The starting design was a helical minibinder of 94 residues, modelled against a DinB-like domain-containing protein from Bacillaceae. None of the binders described here was made or assayed; their structures and binding effects are all predictions.

Target: MEKQNILLHYEQSIQWVQKLETLSEEQWRTPIKEGKWSIAEIIGHLIPWDMFIIKDRMPYFFKDIDLPKGPDAQALNDQAASESRVRTKEETIERFADTRKTLLSALQEMNDDLWSKELIIGKSTLSLAAYFQGMVEHDNHHFEQIKNVI

Starting design: MDEEEVRRALEALRSLFREIPRRTAKLSGREYREAVEYMVEEFFRRNPEIRRALEEEGYSPEDVVNLIAFWFERGDQDELVEFLEDVLRRAARR

Structure prediction before any mutation:
Amino acid sequence: MEKQNILLHYEQSIQWVQKLETLSEEQWRTPIKEGKWSIAEIIGHLIPWDMFIIKDRMPYFFKDIDLPKGPDAQALNDQAASESRVRTKEETIERFADTRKTLLSALQEMNDDLWSKELIIGKSTLSLAAYFQGMVEHDNHHFEQIKNVI
Amino acid sequence: MDEEEVRRALEALRSLFREIPRRTAKLSGREYREAVEYMVEEFFRRNPEIRRALEEEGYSPEDVVNLIAFWFERGDQDELVEFLEDVLRRAARR
């Protein structure tokens, strides 16, 4: 079932990111490639996106109303990266885990019927299952980028 | 697909991903989705080898439209190209 695979991903992602505590400061802060983010920035930028889902999407999935407009993605990403460059590794991982645990709990409580519901999300229409599958694939892309350098 | 075919595919995908925001700037909701569906269908009609490779890896045209919707909302168009590069390279090894 799509819901169960999505929930399993979110649970496993917390554990996987927590294992990054063992990275050296150099590994954590070196850009993964010239012109790209560091591991700190990659993990750090997931936090405000998860928080946006919790605060500005989840409360509205149960209602027959339009979802709030999403944030300016470039501005949000730039701010998240900037904050991650000054936040400690330990604090970044703790915030990621705490935020994602909250998101996981909320997703576990969603009625199965809602997962097929189609909504306007951002500029497009998507089912909730497709939306969260997109989050899974986005996470996995970034985790593979990290795996390639550790 | 060989290495050169993958490179040409990625260039074509980058071009598509630049064009989508330009041509859908004033659209939202169902109208936006239908426009993107049309552009993706046209792209695959002109590039059947790319469609085939993605489908072999489990990505239907609808899945690609969903990926565009999600990744573009996050400002990650270039990262989506890199994601699809990995998919195309897996298909090429078959």

The binder's fourth helix lay across the target's helices, with F70 against target Y131, G134, M135 and H138, and W71 against target H138 and H141. Nearby, binder E73 formed a salt bridge with target R57, and binder R74 reached target W49 and N77. On one side, the binder's first two helices and their connecting loop met the target's loop and strand at K123 to T125. On the other, E79 and E82 of the binder's fifth helix paired with target K36. Each round mutated the best design so far, called the parent.

## Round 1: F83→M

Binder F83, in the fifth helix, packed against target E137 and H141. The complex with the F83→M variant was predicted to hold about as tightly as the parent's. Methionine kept the contact with H141 and lost the one with E137, suggesting that an aromatic ring was not essential here. The parent was retained.

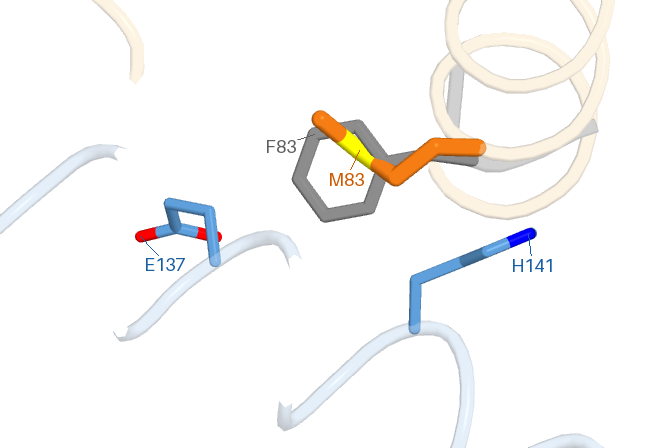
F83→M beside target E137 and H141, with the old side chain in gray, the new one in orange and target residues in blue. Each close-up shows one of several predicted models, with close polar atoms joined by dashes; the description keeps to bonds found in a majority of the models.

## Round 2: R74→L

Binder R74, in the fourth helix, rested on target W49 and made a backbone hydrogen bond with target N77. Relative to the parent, R74→L weakened the predicted association. Leucine kept both interactions and also packed on target H138, so lost contacts did not explain the result. Arginine's length or polar tip may have suited this partly polar site better. The mutation was dropped.

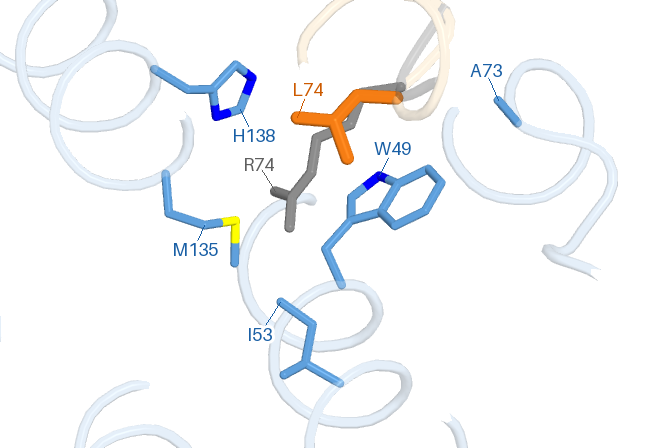
R74→L among target W49, I53, A73, M135 and H138.

## Round 3: W71→R

Binder W71, also in the fourth helix, lay against target H138 and H141. The W71→R variant was predicted to be a much weaker binder than the parent, and was discarded. Arginine found no stable contact with the target. Despite some gains elsewhere, binder F70 lost its packing on target Y131, and binder E79 its salt bridge with target K36. A flexible, charged chain was probably a poor substitute for a flat ring against the histidines.

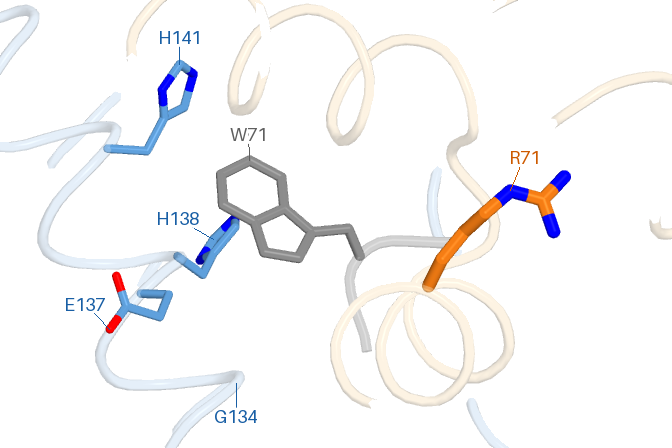
W71→R near target G134, E137, H138 and H141.

## Round 4: A25→H

Binder A25, in the loop after the first helix, only grazed target K123. The modelled complex with A25→H was about as tight as the parent's. The histidine made a backbone hydrogen bond with K123, but that bond had also appeared with alanine in rounds 1 and 3, so it probably owed little to the side chain. The parent stayed.

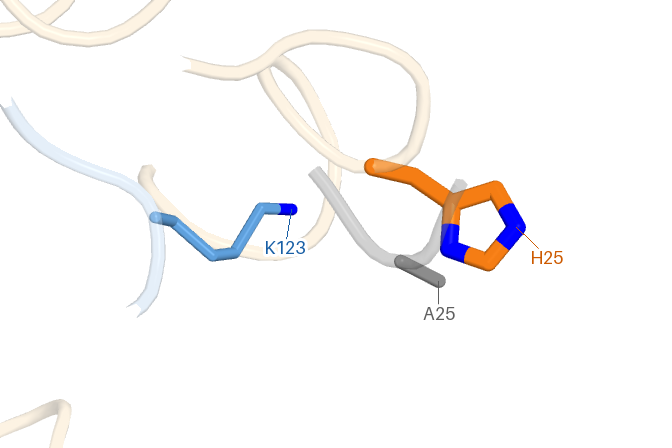
A25→H next to target K123.

## Round 5: S28→R and W71→Y

Binder S28, in the same loop, lay just within reach of target K123, while binder W71 packed on target H138 and H141. Together, S28→R and W71→Y strengthened the predicted association, and this variant became the parent.

R28 only brushed target G122 and K123, and Y71 packed on H138 but no longer on H141. Binder Y59 and E73 gained packing on target E137 and I121, respectively, while binder D76 lost its hydrogen bond to H138. Tyrosine preserved the aromatic face that arginine had lacked at position 71, which may have mattered, but neither mutation was tried alone and the credit could not be divided.

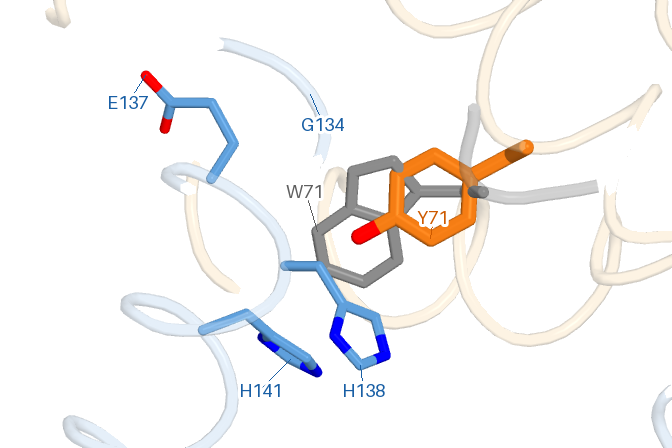
W71→Y near target G134, E137, H138 and H141.

## Round 6: F70→V

Binder F70 sat in the fourth helix against target Y131, G134 and M135. The F70→V variant was computed to be a stronger binder than the parent, and replaced it.

Valine covered the same target residues with a smaller side chain. Binder R74 gained packing on M135 and recovered its backbone hydrogen bond with target N77, and binder R30 formed one with target T125, although a few other contacts disappeared. Glycine leaves a helix surface open to close approach, so less bulk opposite G134 may have let the binder settle more comfortably.

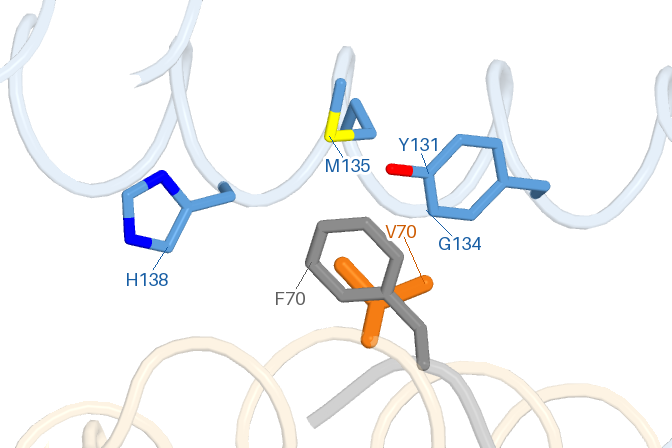
F70→V facing target Y131, G134, M135 and H138.

## Round 7: D76→V

In the new parent, binder D76, in the loop after the fourth helix, hydrogen-bonded to target H138. The complex with D76→V was expected to be about as tight as the parent's, so the mutation was not kept.

Valine gave up that bond and made only glancing contact with target A73 and N77. Several of the parent's loop-side contacts also disappeared: binder R28's salt bridge with target D66, its packing on target I120, and binder R30's bond to target T125. New packing by binder Y59, A69 and E73 may have compensated.

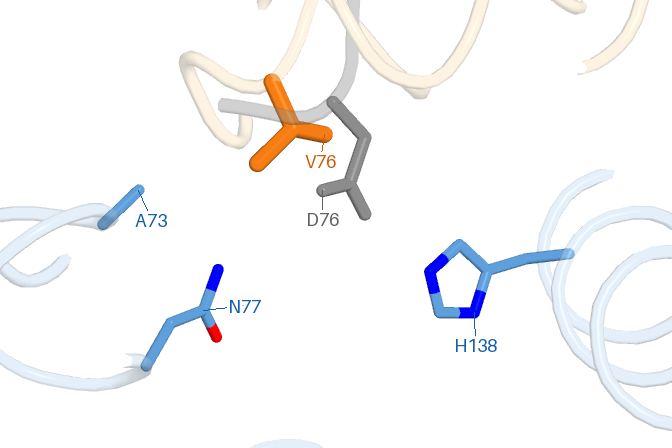
D76→V near target A73, N77 and H138.

## Round 8: R30→E and E82→Q

Binder R30, in the second helix, made a backbone hydrogen bond with target T125. Binder E82, in the fifth, formed a salt bridge with target K36 and a hydrogen bond with target Q145. Relative to the parent, R30→E with E82→Q weakened the modelled association, and both were dropped.

E30 kept the bond to T125 and packed against it, but brought a negative charge close to target E118. Neutral Q82 scarcely reached target K36, H141 or Q145. The new repulsion, the lost attraction or both could have been responsible.

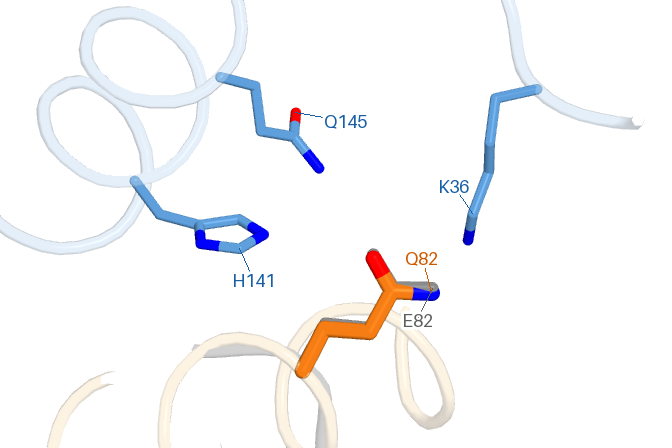
E82→Q near target K36, H141 and Q145.

## Round 9: A69→Q

Binder A69, in the fourth helix, lightly touched target S124 and L126. The A69→Q variant was predicted to be a weaker binder than the parent, which was retained.

Glutamine packed on both residues and hydrogen-bonded to the backbone of target I121, and binder E73 gained contacts with target Y131. However, binder R28 and R30 lost their hold on target D66, I120 and T125. The larger side chain may have crowded the target's strands, though similar losses had carried no net cost in round 7.

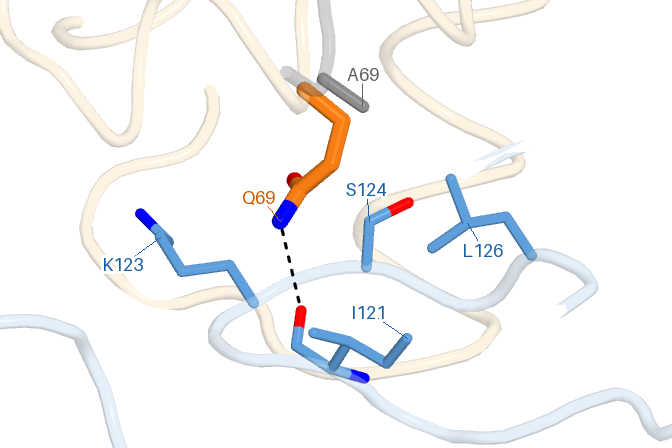
A69→Q beside target I121, K123, S124 and L126.

## Round 10: R28→H and G29→I

In the binder's first loop, R28 paired with target D66 and packed on target I120, while G29 made a backbone-to-backbone hydrogen bond with target K123. The complex with R28→H and G29→I was predicted to be far less tight than the parent's, and the pair was rejected.

H28 had no lasting target contact. I29 packed on I120 and K123 without glycine's hydrogen bond, and binder L27 bonded to K123 instead. Histidine lacks arginine's reach and dependable charge, and isoleucine cannot adopt many backbone angles open to glycine. Either change might have disturbed the loop.

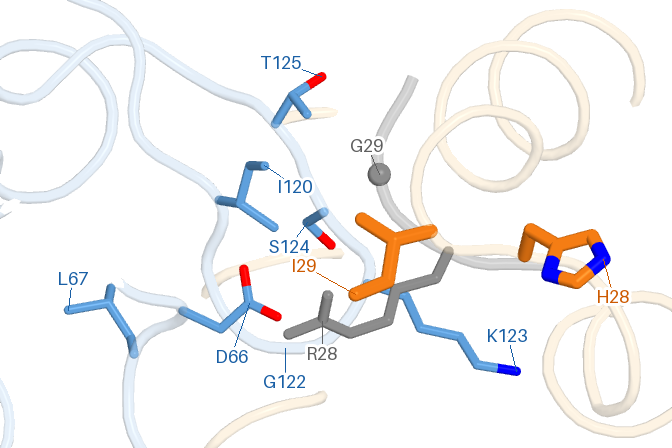
R28→H and G29→I near target D66, L67, I120 and G122 to T125.

## Round 11: A69→V

This round returned to binder A69 and its light contact with target S124 and L126. Relative to the parent, A69→V weakened the computed association, so alanine stayed. Valine packed on both residues, but binder R28 shifted from target D66 and I120 to K123, and binder R30 lost its bond to target T125. Polar and nonpolar replacements had now fared alike, suggesting that size was the difficulty.

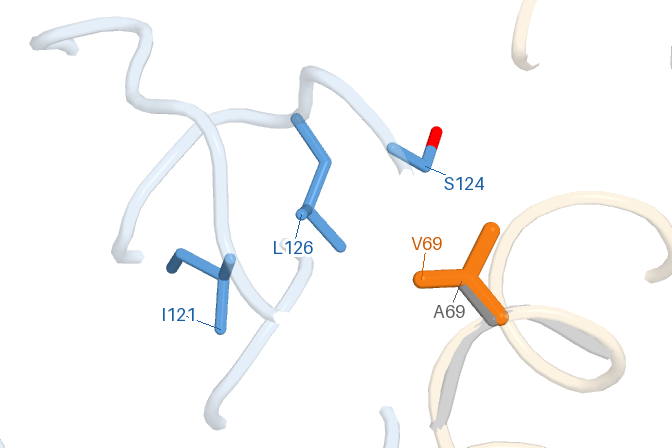
A69→V beside target I121, S124 and L126.

## Round 12: T24→W

Binder T24, at the end of the first helix, made a backbone hydrogen bond with target K123. The T24→W variant was about equal to the parent in predicted binding and was not adopted. Tryptophan kept the bond and added no contact, as would be expected if this position worked through its main chain.

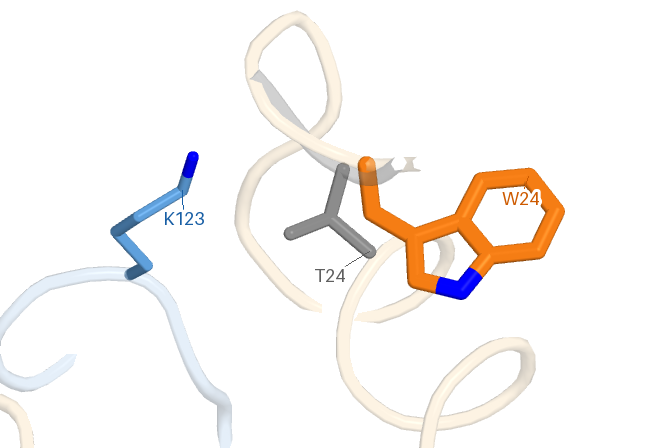
T24→W next to target K123.

## Round 13: R33→L and R74→F

Binder R33, in the second helix, hydrogen-bonded to the backbone of target T125. Binder R74 now packed on target W49, M135 and H138, with a hydrogen bond to H138 and a backbone one to target N77. The modelled complex with R33→L and R74→F was much less tight than the parent's, and neither mutation was carried forward.

L33 merely packed on T125. F74 stayed on W49 but otherwise lay against target F52, G70 and P71, away from M135 and H138. Both nonpolar replacements gave up hydrogen bonds, so the blame could not be assigned, although round 2 had also favored arginine at position 74.

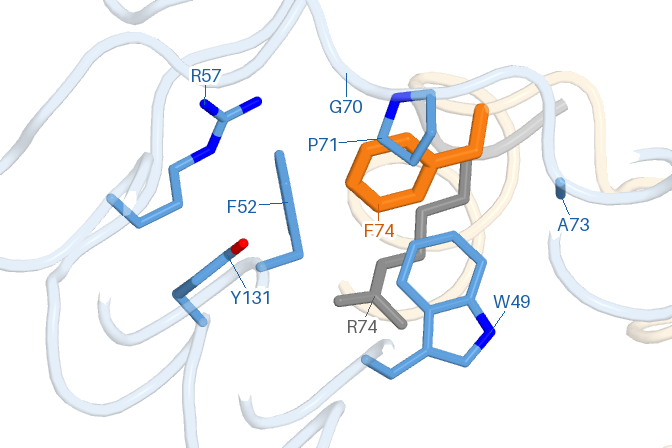
R74→F, with the old binder laid onto the new pose, among target W49, F52, R57, G70, P71, A73 and Y131.

## Round 14: E73→L

Binder E73, in the fourth helix, formed a salt bridge with target R57 and packed on target G122. Relative to the parent, E73→L greatly weakened the predicted association and was discarded. Leucine packed on target I121 but offered R57 no countercharge, and binder R30 and R74 lost their backbone bonds with the target. The salt bridge had probably helped to position the whole helix.

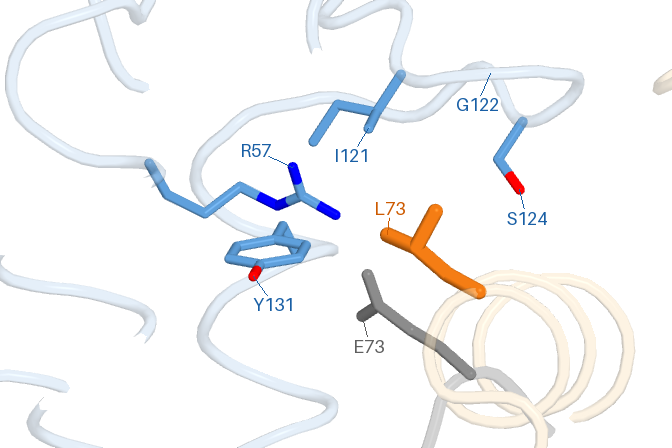
E73→L near target R57, I121, G122, S124 and Y131.

## Round 15: E73→K

Here binder E73, the partner of target R57 and neighbor of target G122, had its charge reversed. The E73→K variant was predicted to be a far weaker binder than the parent and was set aside. The modelling gave no reliable placement on the target, so new contacts could not be read. Lysine would be expected to repel R57, and both replacements pointed to a need for negative charge here.

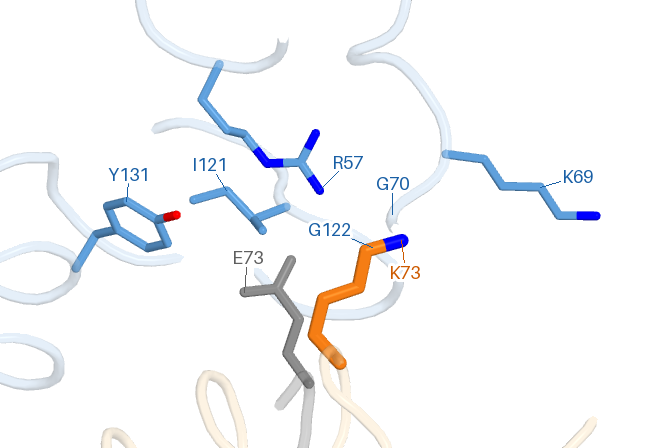
E73→K with target R57, K69, G70, I121, G122 and Y131.

## Round 16: A25→Q

Binder A25 still lay at the fringe of the interface, just touching target K123. The complex with A25→Q was computed to hold about as tightly as the parent's, which was kept. Like histidine earlier, glutamine made only a backbone hydrogen bond with K123, so side-chain identity appeared to matter little.

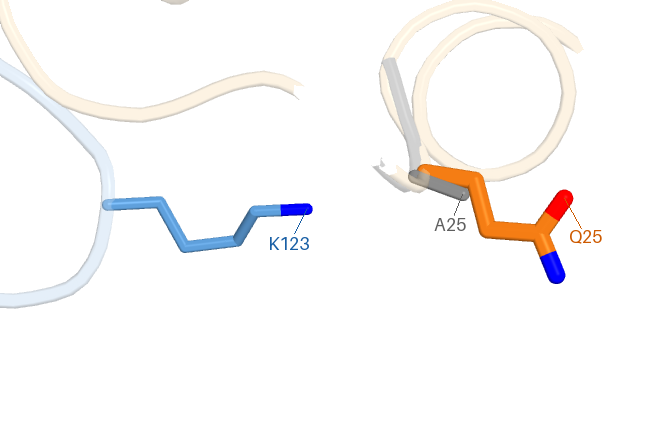
A25→Q next to target K123.

## The final design and the target's preferences

The best design was the parent from round 6, carrying S28→R, F70→V and W71→Y. Its interface was modelled with confidence, and it was predicted to bind far better than the starting design.

Final design: MDEEEVRRALEALRSLFREIPRRTAKLRGREYREAVEYMVEEFFRRNPEIRRALEEEGYSPEDVVNLIAVYFERGDQDELVEFLEDVLRRAARR

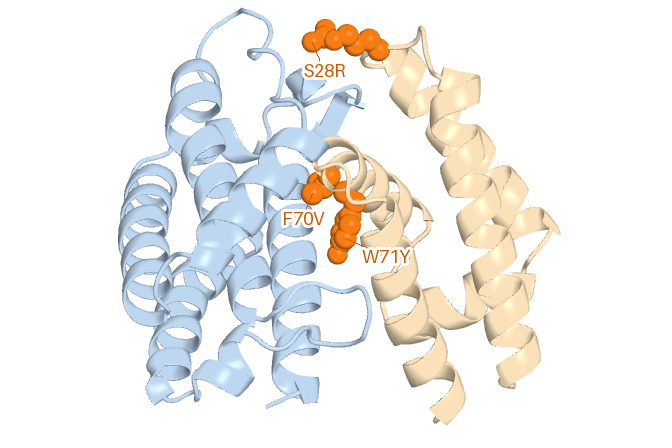
The whole final complex, with the target in pale blue, the binder in pale orange and the side chains that differ from the start as orange spheres.

The predictions favored a closely fitted fourth helix on the binder. Position 69 did best as a small alanine beside target S124 and L126, and position 70 as a compact hydrophobic valine over target Y131, G134 and M135. Position 71 favored an aromatic ring against target H138, position 73 a negative charge for target R57, and position 74 an arginine spanning target W49, M135 and H138.

Around that helix, the predictions favored keeping binder R28 near target D66, G29 against the backbone of target K123, R33 bonded to target T125, and E82 paired with target K36, although these were only changed in double mutants. Binder E79 also paired with K36 but was never varied. Positions 24, 25, 76 and 83 tolerated the replacements tried, without gain.

The changes to avoid, on these predictions, were added bulk at binder position 69, arginine at 71, loss or reversal of the charge at 73, a nonpolar side chain at 74 and, less certainly, an acidic residue at 30 near target E118.